# Antibody side chains and predicted binding to ribosomal protein eL20

The target is the archaeal large ribosomal subunit protein eL20: MKAFKVTGTFQMGRMTQHFSKEVISKDKNGATETILSDLGSKHKVKRYQISIKEVVELKPEDITDTIVSHKLGEI

The starting antibody Fv, numbered sequentially along each chain: VH: QVQLVQSGAEVKKPGASVKVSCKASGYTDDNVTYSWVRQAPGQGIEWMGWIYVLFGLTNYAQKVQGRVTMTTDRSTSTAYMDLRSLRSDDTAVYYCARKEVFLLPSERNKESKVVWGQGTTVTVSS VL: DVVMTQSPLSLPVTLGQPASISCRSSQSLVDSEGDTALNWFQQRPGQSPRRLIYKASNRSSGVPDRFSGSGSGTDFTLKISRVEAEDVGFYYCMQYLHSPNTFGGGTKVEIK

Predicted complex (target, then binder):
């Protein structure tokens, strides 16, 4: 299982809404499908109204190297 | 809509261990950190550490390093804090807090929402 | 460790009057993005902590607008413009830039 960051847009009436969400999946296709299903359920949008801009795998080194790791500890 | 429920109060003798649980309800996202703090009677708040669920990364306060283990169980949405070799000065209320994680530069201005557990009293006495 | 010093330790206040709590850090709390890693918490009697202010000056969702935070670098202030009865309790600043995270010693706000 891998972690993915999925970004894109969906139509809400005449407005375009941006989204960014993290998901666990086996691959990018699974991550995309999870997000399409979640947006459809949460915002009642059809899949043709959703545009996936980017699907990026999140890696541990992205968190321990250049990340501002202090953000993990904010409360 | 996420709520955290912690395990019940514990009374322990010096040298024992305690494992406090923190269960999240109404939620499935693992891009979160669980932080643990404690508060001794009549005292301020002391940070103990955090666990980032997605990669199992931990960071512990030096004061408890070597005696604490923080873990999670994704299948039950539960975080655990295991404190070993208990001493009388470990008597405190232990709190967990669950926080959304936003690490990308484009997310810099997002508020990371935080939810707190109700606290778990741990009493260490001989 | 970064030392967080709060003053005053006890703050008796008259209802409807302003209150001000100071927090000073032993090191700068400005991160590489220019944000300040300083949060303020309220703890009412018998309750869990509640975050009031994040990144020194941003009010958390659901926090009344009578609460405000200011400051940068090493000197920070939490203000309550008009104290209400429900504001009784302890207030803490916390830095999270340098591990370990450290809290100030707390300020007790009470109605006189």

All structures and binding effects described here are computed, not measured.

## Candidate 1

Problem: VH L103A and K110L fall in CDR-H3, and VL N101M in CDR-L3. The starting design has no reliable pose, so the old residues' contacts are unknown. Is this set beneficial, detrimental or neutral?

Solution: Neutral, by prediction, and the starting design stays the baseline. The candidate cannot be placed reliably either, so no contacts explain the result.

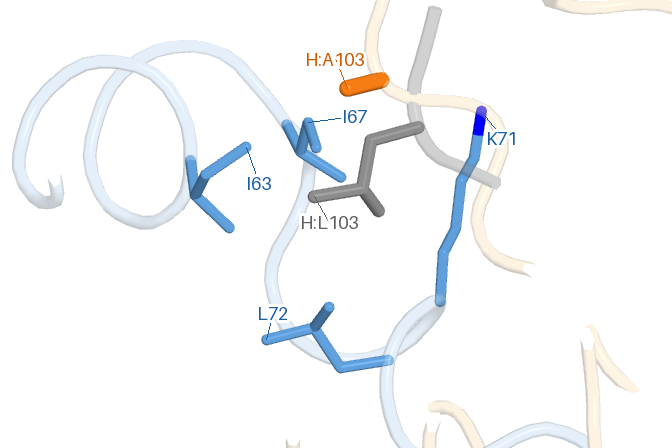
VH L103A is shown with the old side chain gray, the new one orange, and target I63, I67, K71 and L72 blue. Throughout, dashed lines are the polar contacts of just the one model drawn; the description keeps to bonds found in a majority of the models.

## Candidate 2

Problem: VH T33V lies in CDR-H1, and VH F102P and L104Y in CDR-H3, again with no known prior contacts. Does the antibody bind better with them?

Solution: Yes, predicted binding is better, and this becomes the baseline. A credible pose appears, with VH V33 against target L72 and VH Y104 against target T34. VH P102 makes no lasting contact, though proline may stiffen the loop. Nonpolar packing plausibly helps, but no single change can take the credit.

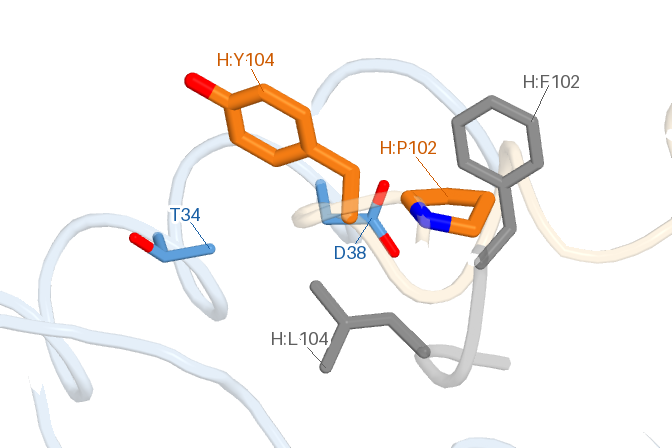
VH L104Y and F102P are shown on superimposed designs with target T34 and D38.

## Candidate 3

Problem: VH F55 in CDR-H2 rests against target K2, A3, I24 and I63. Should VH F55G be considered a gain-of-binding variant?

Solution: No, it is predicted to lose much of its binding and is dropped. The pose becomes uncertain. Glycine removes the ring covering a largely nonpolar patch and may also loosen the loop.

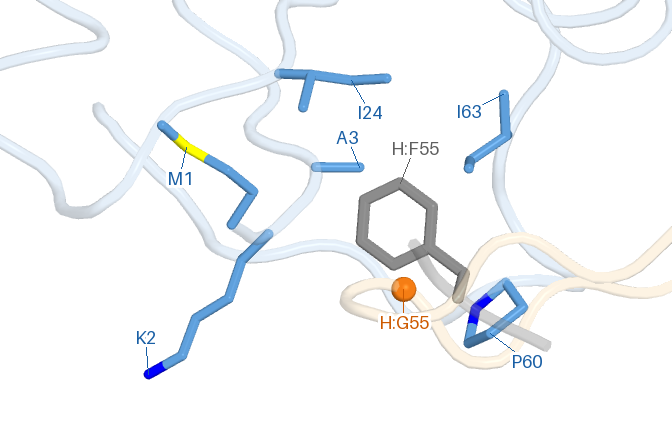
VH F55G is shown with target M1, K2, A3, I24, P60 and I63.

## Candidate 4

Problem: VL E33 in CDR-L1 forms a salt bridge with target K71, while VL S99 in CDR-L3 has no stable contact. Do VL E33D and S99P together rate as positive, negative or null for affinity?

Solution: Null is the prediction, so the baseline stands. VL D33 keeps the charge and the salt bridge, and VL P99 gains no partner. Hydrogen bonds from VH K99 and VL N39 to target E74 disappear without evident net cost.

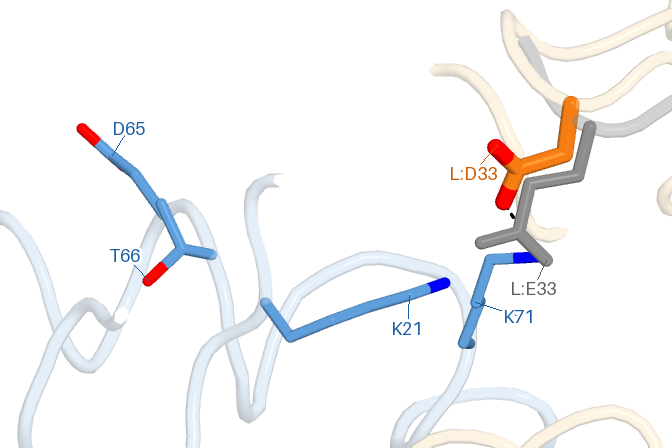
VL E33D is shown with target K21, D65, T66 and K71.

## Candidate 5

Problem: VL L97 in CDR-L3 leans on target H70. Does VL L97M damage the interface?

Solution: No, modelled binding holds, though the change is not kept. Methionine meets the same histidine, probably because it resembles leucine in size and nonpolar character. Elsewhere, VH L57 gains target P60 while VH F55 loses target I24.

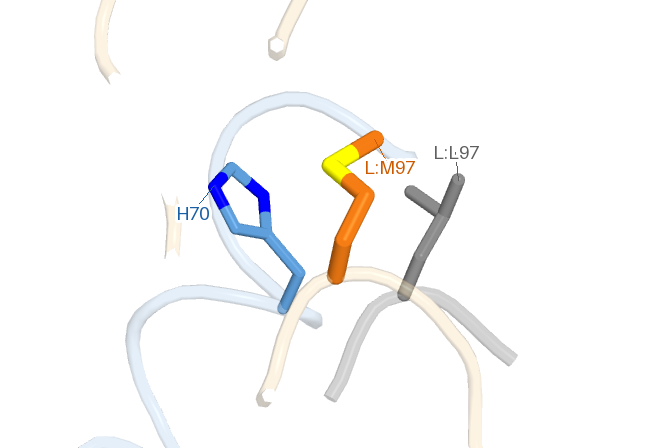
VL L97M is shown with target H70.

## Candidate 6

Problem: In CDR-H3, VH K99 hydrogen-bonds to the backbone of target K71 and E74 and lies against L72 and E74. VH S106 hydrogen-bonds to target D38. Are VH K99P and S106L predicted to strengthen or weaken binding?

Solution: They are predicted to strengthen it, and both enter the baseline. The pose shifts, and VH P99 only grazes target E74. VH L106 nestles against target K21, V23, I35 and D38, and its backbone hydrogen-bonds to target K42. VH W50 trades target G73 for T64 and V68, and VH Y104 leaves target T34. The broader packing may outweigh the lost hydrogen bonds, although the two changes are not separated.

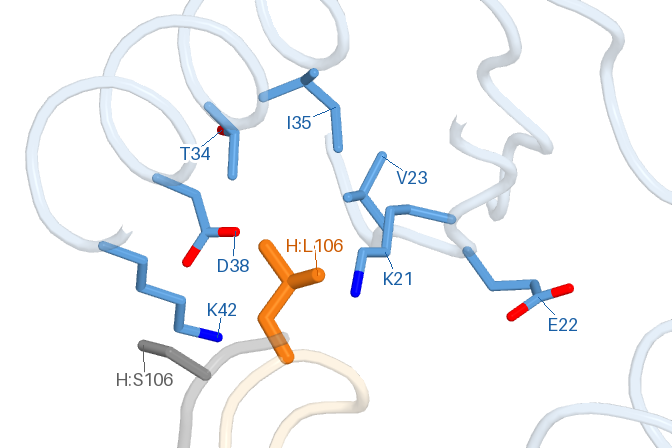
VH S106L is shown on superimposed designs with target K21, E22, V23, T34, I35, D38 and K42.

## Candidate 7

Problem: VH P99 grazes target E74, VH N109 in the same loop has no regular partner, and VL E33 pairs with target K71. Which label fits VH P99K and N109G with VL E33D: beneficial, detrimental or neutral?

Solution: Neutral, as computed, and the baseline is unchanged. VH K99 recovers its backbone bonds to target K71 and E74, VL D33 keeps the salt bridge, and VH G109 stays unengaged. As the pose shifts, VH W50 loses target T64 and V68, and VH R108 nears the like-charged target K42, so gains and losses may cancel. Proline at VH 99 seems dispensable, at least in this combination.

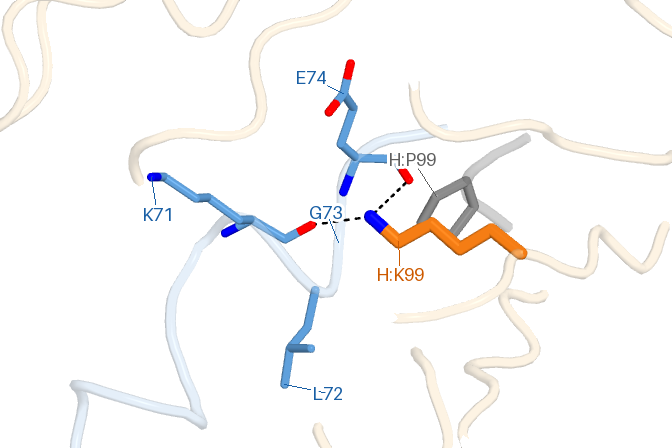
VH P99K is shown with target K71, L72, G73 and E74.

## Candidate 8

Problem: VH V114, near the end of CDR-H3, touches the target's last residue, I75. Does the antibody bind better with VH V114A?

Solution: Yes, predicted binding is far better, and this becomes the baseline. Alanine still touches target I75. VH N31 gains hydrogen bonds to target K71, which VH V33 now also contacts, while VH S35 loses target I75 and VH L106 loses target V23. The smaller side chain may let the target's tail settle so that CDR-H1 reaches the lysine.

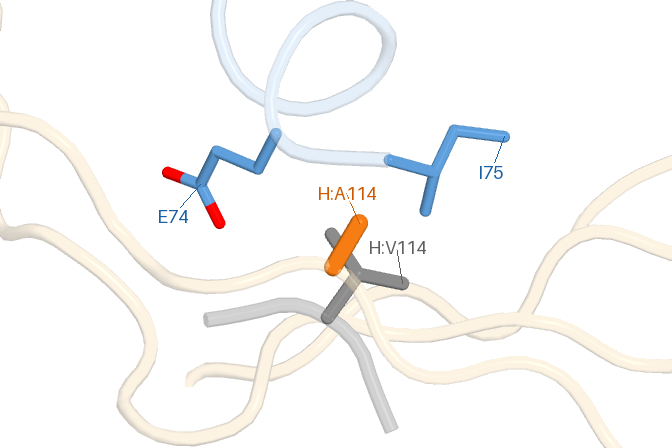
VH V114A is shown with target E74 and I75.

## Candidate 9

Problem: VH Y52 in CDR-H2 covers target I63, I67, V68 and K71. VH L103 touches target E74 and bonds through its backbone to target K71 and E74, while VL N101 touches target L72. Do VH Y52N and L103I with VL N101D make a gain-of-binding variant?

Solution: No, predicted binding falls sharply, and the baseline stays. No dependable pose remains. Losing an aromatic ring from a nonpolar helical surface is a plausible cause, but the altered branching at VH 103 or the new charge at VL 101 could contribute.

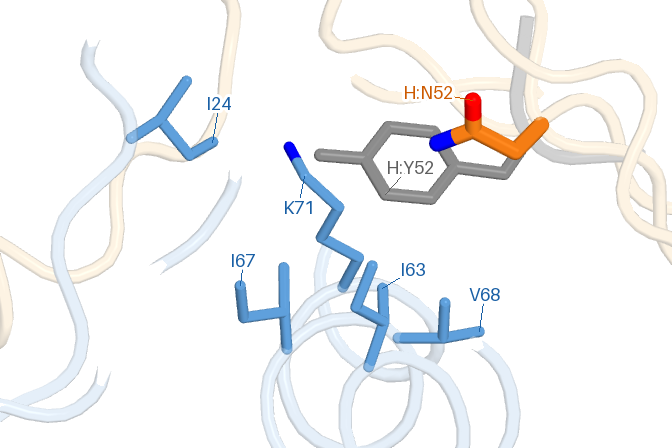
VH Y52N is shown on superimposed designs with target I24, I63, I67, V68 and K71.

## Candidate 10

Problem: In the current baseline, VL E33 sits near target E22, another negative charge. Is VL E33I positive, negative or null for affinity?

Solution: Most likely null, by prediction, and it is not carried forward. Isoleucine removes the like-charge pairing but finds no lasting contact, which suggests that the repulsion costs little.

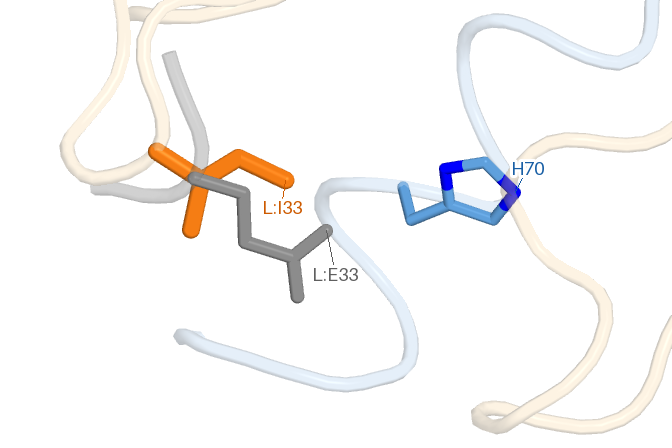
VL E33I is shown with target H70.

## Candidate 11

Problem: VH L106 fits against target K21, I35 and D38, with a backbone hydrogen bond to target K42. Would VH L106A damage the interface?

Solution: Yes, modelled binding suffers greatly, so leucine stays. Alanine keeps no stable contact, not even the backbone bond. Leucine's reach probably anchors this stretch of CDR-H3.

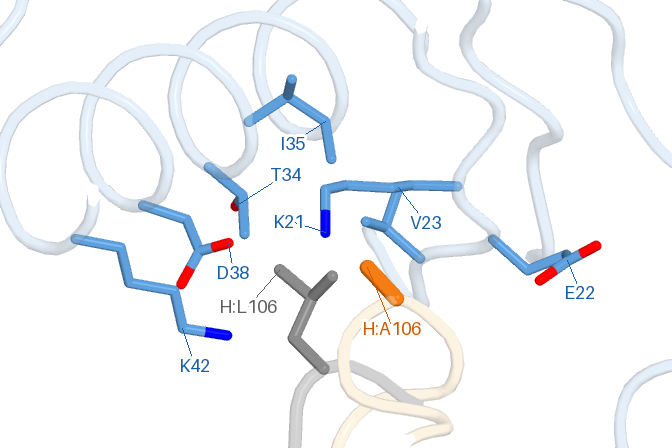
VH L106A is shown with target K21, E22, V23, T34, I35, D38 and K42.

## Candidate 12

Problem: VH F55 covers target M1, K2, A3 and I63, VH R98 in CDR-H3 brushes target I75, and VL N101 meets target L72. Are VH F55V and R98F with VL N101M predicted to strengthen or weaken binding?

Solution: They are predicted to weaken it severely, and none is kept. The candidate has no trustworthy pose. As with VH F55G, losing the ring may be responsible, but here the other changes cannot be excluded.

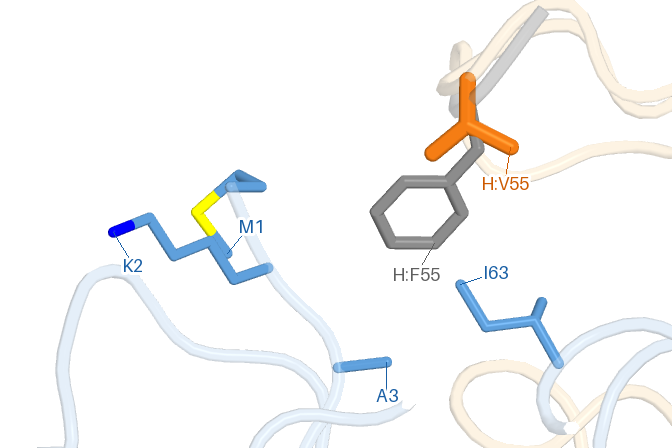
VH F55V is shown on superimposed designs with target M1, K2, A3 and I63.

## Candidate 13

Problem: VH L54 in CDR-H2 contacts target M1 and I24. Is VH L54V beneficial, detrimental or neutral?

Solution: Strongly detrimental in the prediction, so the baseline holds. Valine keeps target M1 but loses I24. A hydrogen bond from VH N31 to target K71 also goes, as does one from VL Y96 to target S69. Valine is nonpolar too, but apparently too short to preserve the fit.

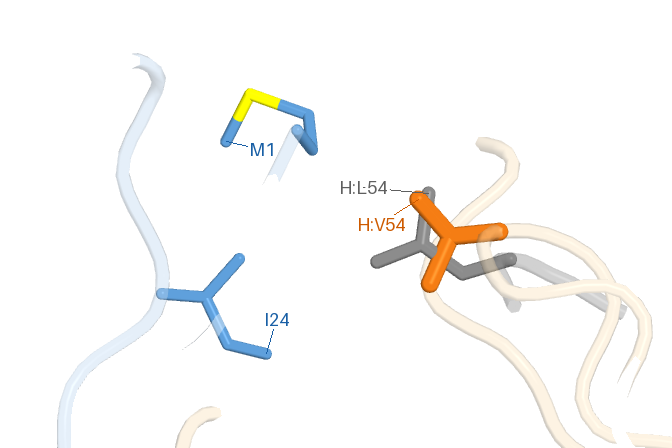
VH L54V is shown with target M1 and I24.

## Candidate 14

Problem: VL Y96 in CDR-L3 lies over target L72 and G73, and its backbone hydrogen-bonds to target S69. Does the antibody bind better with VL Y96Q?

Solution: No, computed binding is far worse, and tyrosine stays. The complex can no longer be modelled with confidence. Flexible, polar glutamine probably cannot replace a broad ring against the helix.

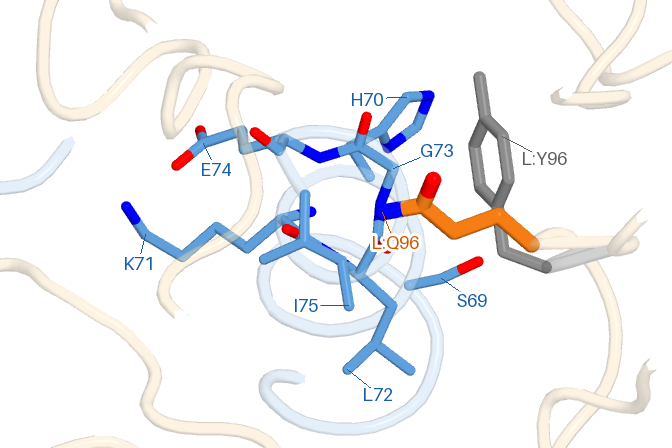
VL Y96Q is shown on superimposed designs with target S69 through I75.

## Candidate 15

Problem: VH Y52 contacts target I63, I67, V68 and K71, and VH P105 in CDR-H3 contacts target E22, I24 and I67. Should VH Y52F with P105R count as a gain-of-binding variant?

Solution: No, a large loss is predicted, and both changes are dropped. In a shifted pose, VH F52 keeps only target I63 and I67, while VH R105 forms a salt bridge with target D38. VH N31 and V33 let go of target K71. The new contacts apparently cannot repay these losses, though either change could be the cause.

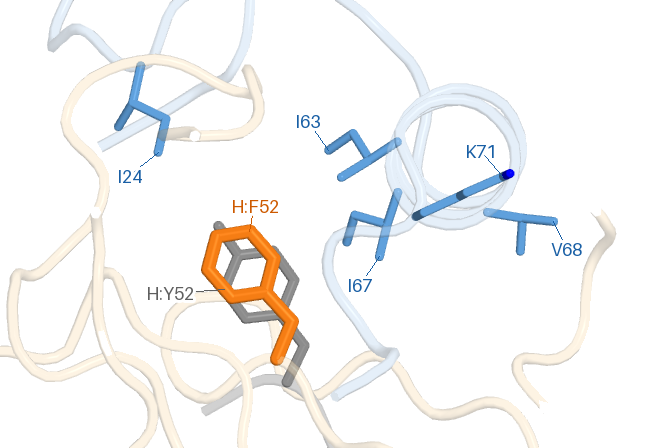
VH Y52F is shown with target I24, I63, I67, V68 and K71.

## What does this target want from a binder?

The best design is candidate 8, which carries VH T33V, K99P, F102P, L104Y, S106L and V114A. Its modelled interface is confident, and its predicted binding is far better than that of the start.

Its sequence: VH: QVQLVQSGAEVKKPGASVKVSCKASGYTDDNVVYSWVRQAPGQGIEWMGWIYVLFGLTNYAQKVQGRVTMTTDRSTSTAYMDLRSLRSDDTAVYYCARPEVPLYPLERNKESKAVWGQGTTVTVSS VL: DVVMTQSPLSLPVTLGQPASISCRSSQSLVDSEGDTALNWFQQRPGQSPRRLIYKASNRSSGVPDRFSGSGSGTDFTLKISRVEAEDVGFYYCMQYLHSPNTFGGGTKVEIK

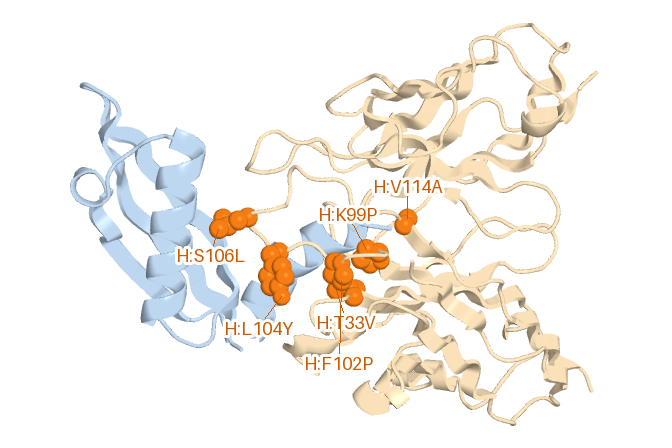
The final complex shows the target in pale blue, the antibody in pale orange, and side chains that differ from the start as orange spheres.

The predictions favor large nonpolar or aromatic side chains in CDR-H2, where VH W50, Y52, L54 and F55 cover the target's N-terminus, I24 and the helical surface from I63 to L72. They also favor leucine at VH 106 against target I35, tyrosine at VL 96 against target L72 and G73, and hydrogen bonds from VH N31 to target K71. At VH 114, beside target I75, small alanine does much better than valine.

They argue against shrinking VH L54, F55 or L106 and against exchanging the VL Y96 ring for glutamine. Keeping VH Y52 and P105 also looks prudent, although that evidence comes from combined changes. The substitutions tried at VL 33, 97 and 99 make little predicted difference, and a close packing fit appears to matter more than adjusting charges.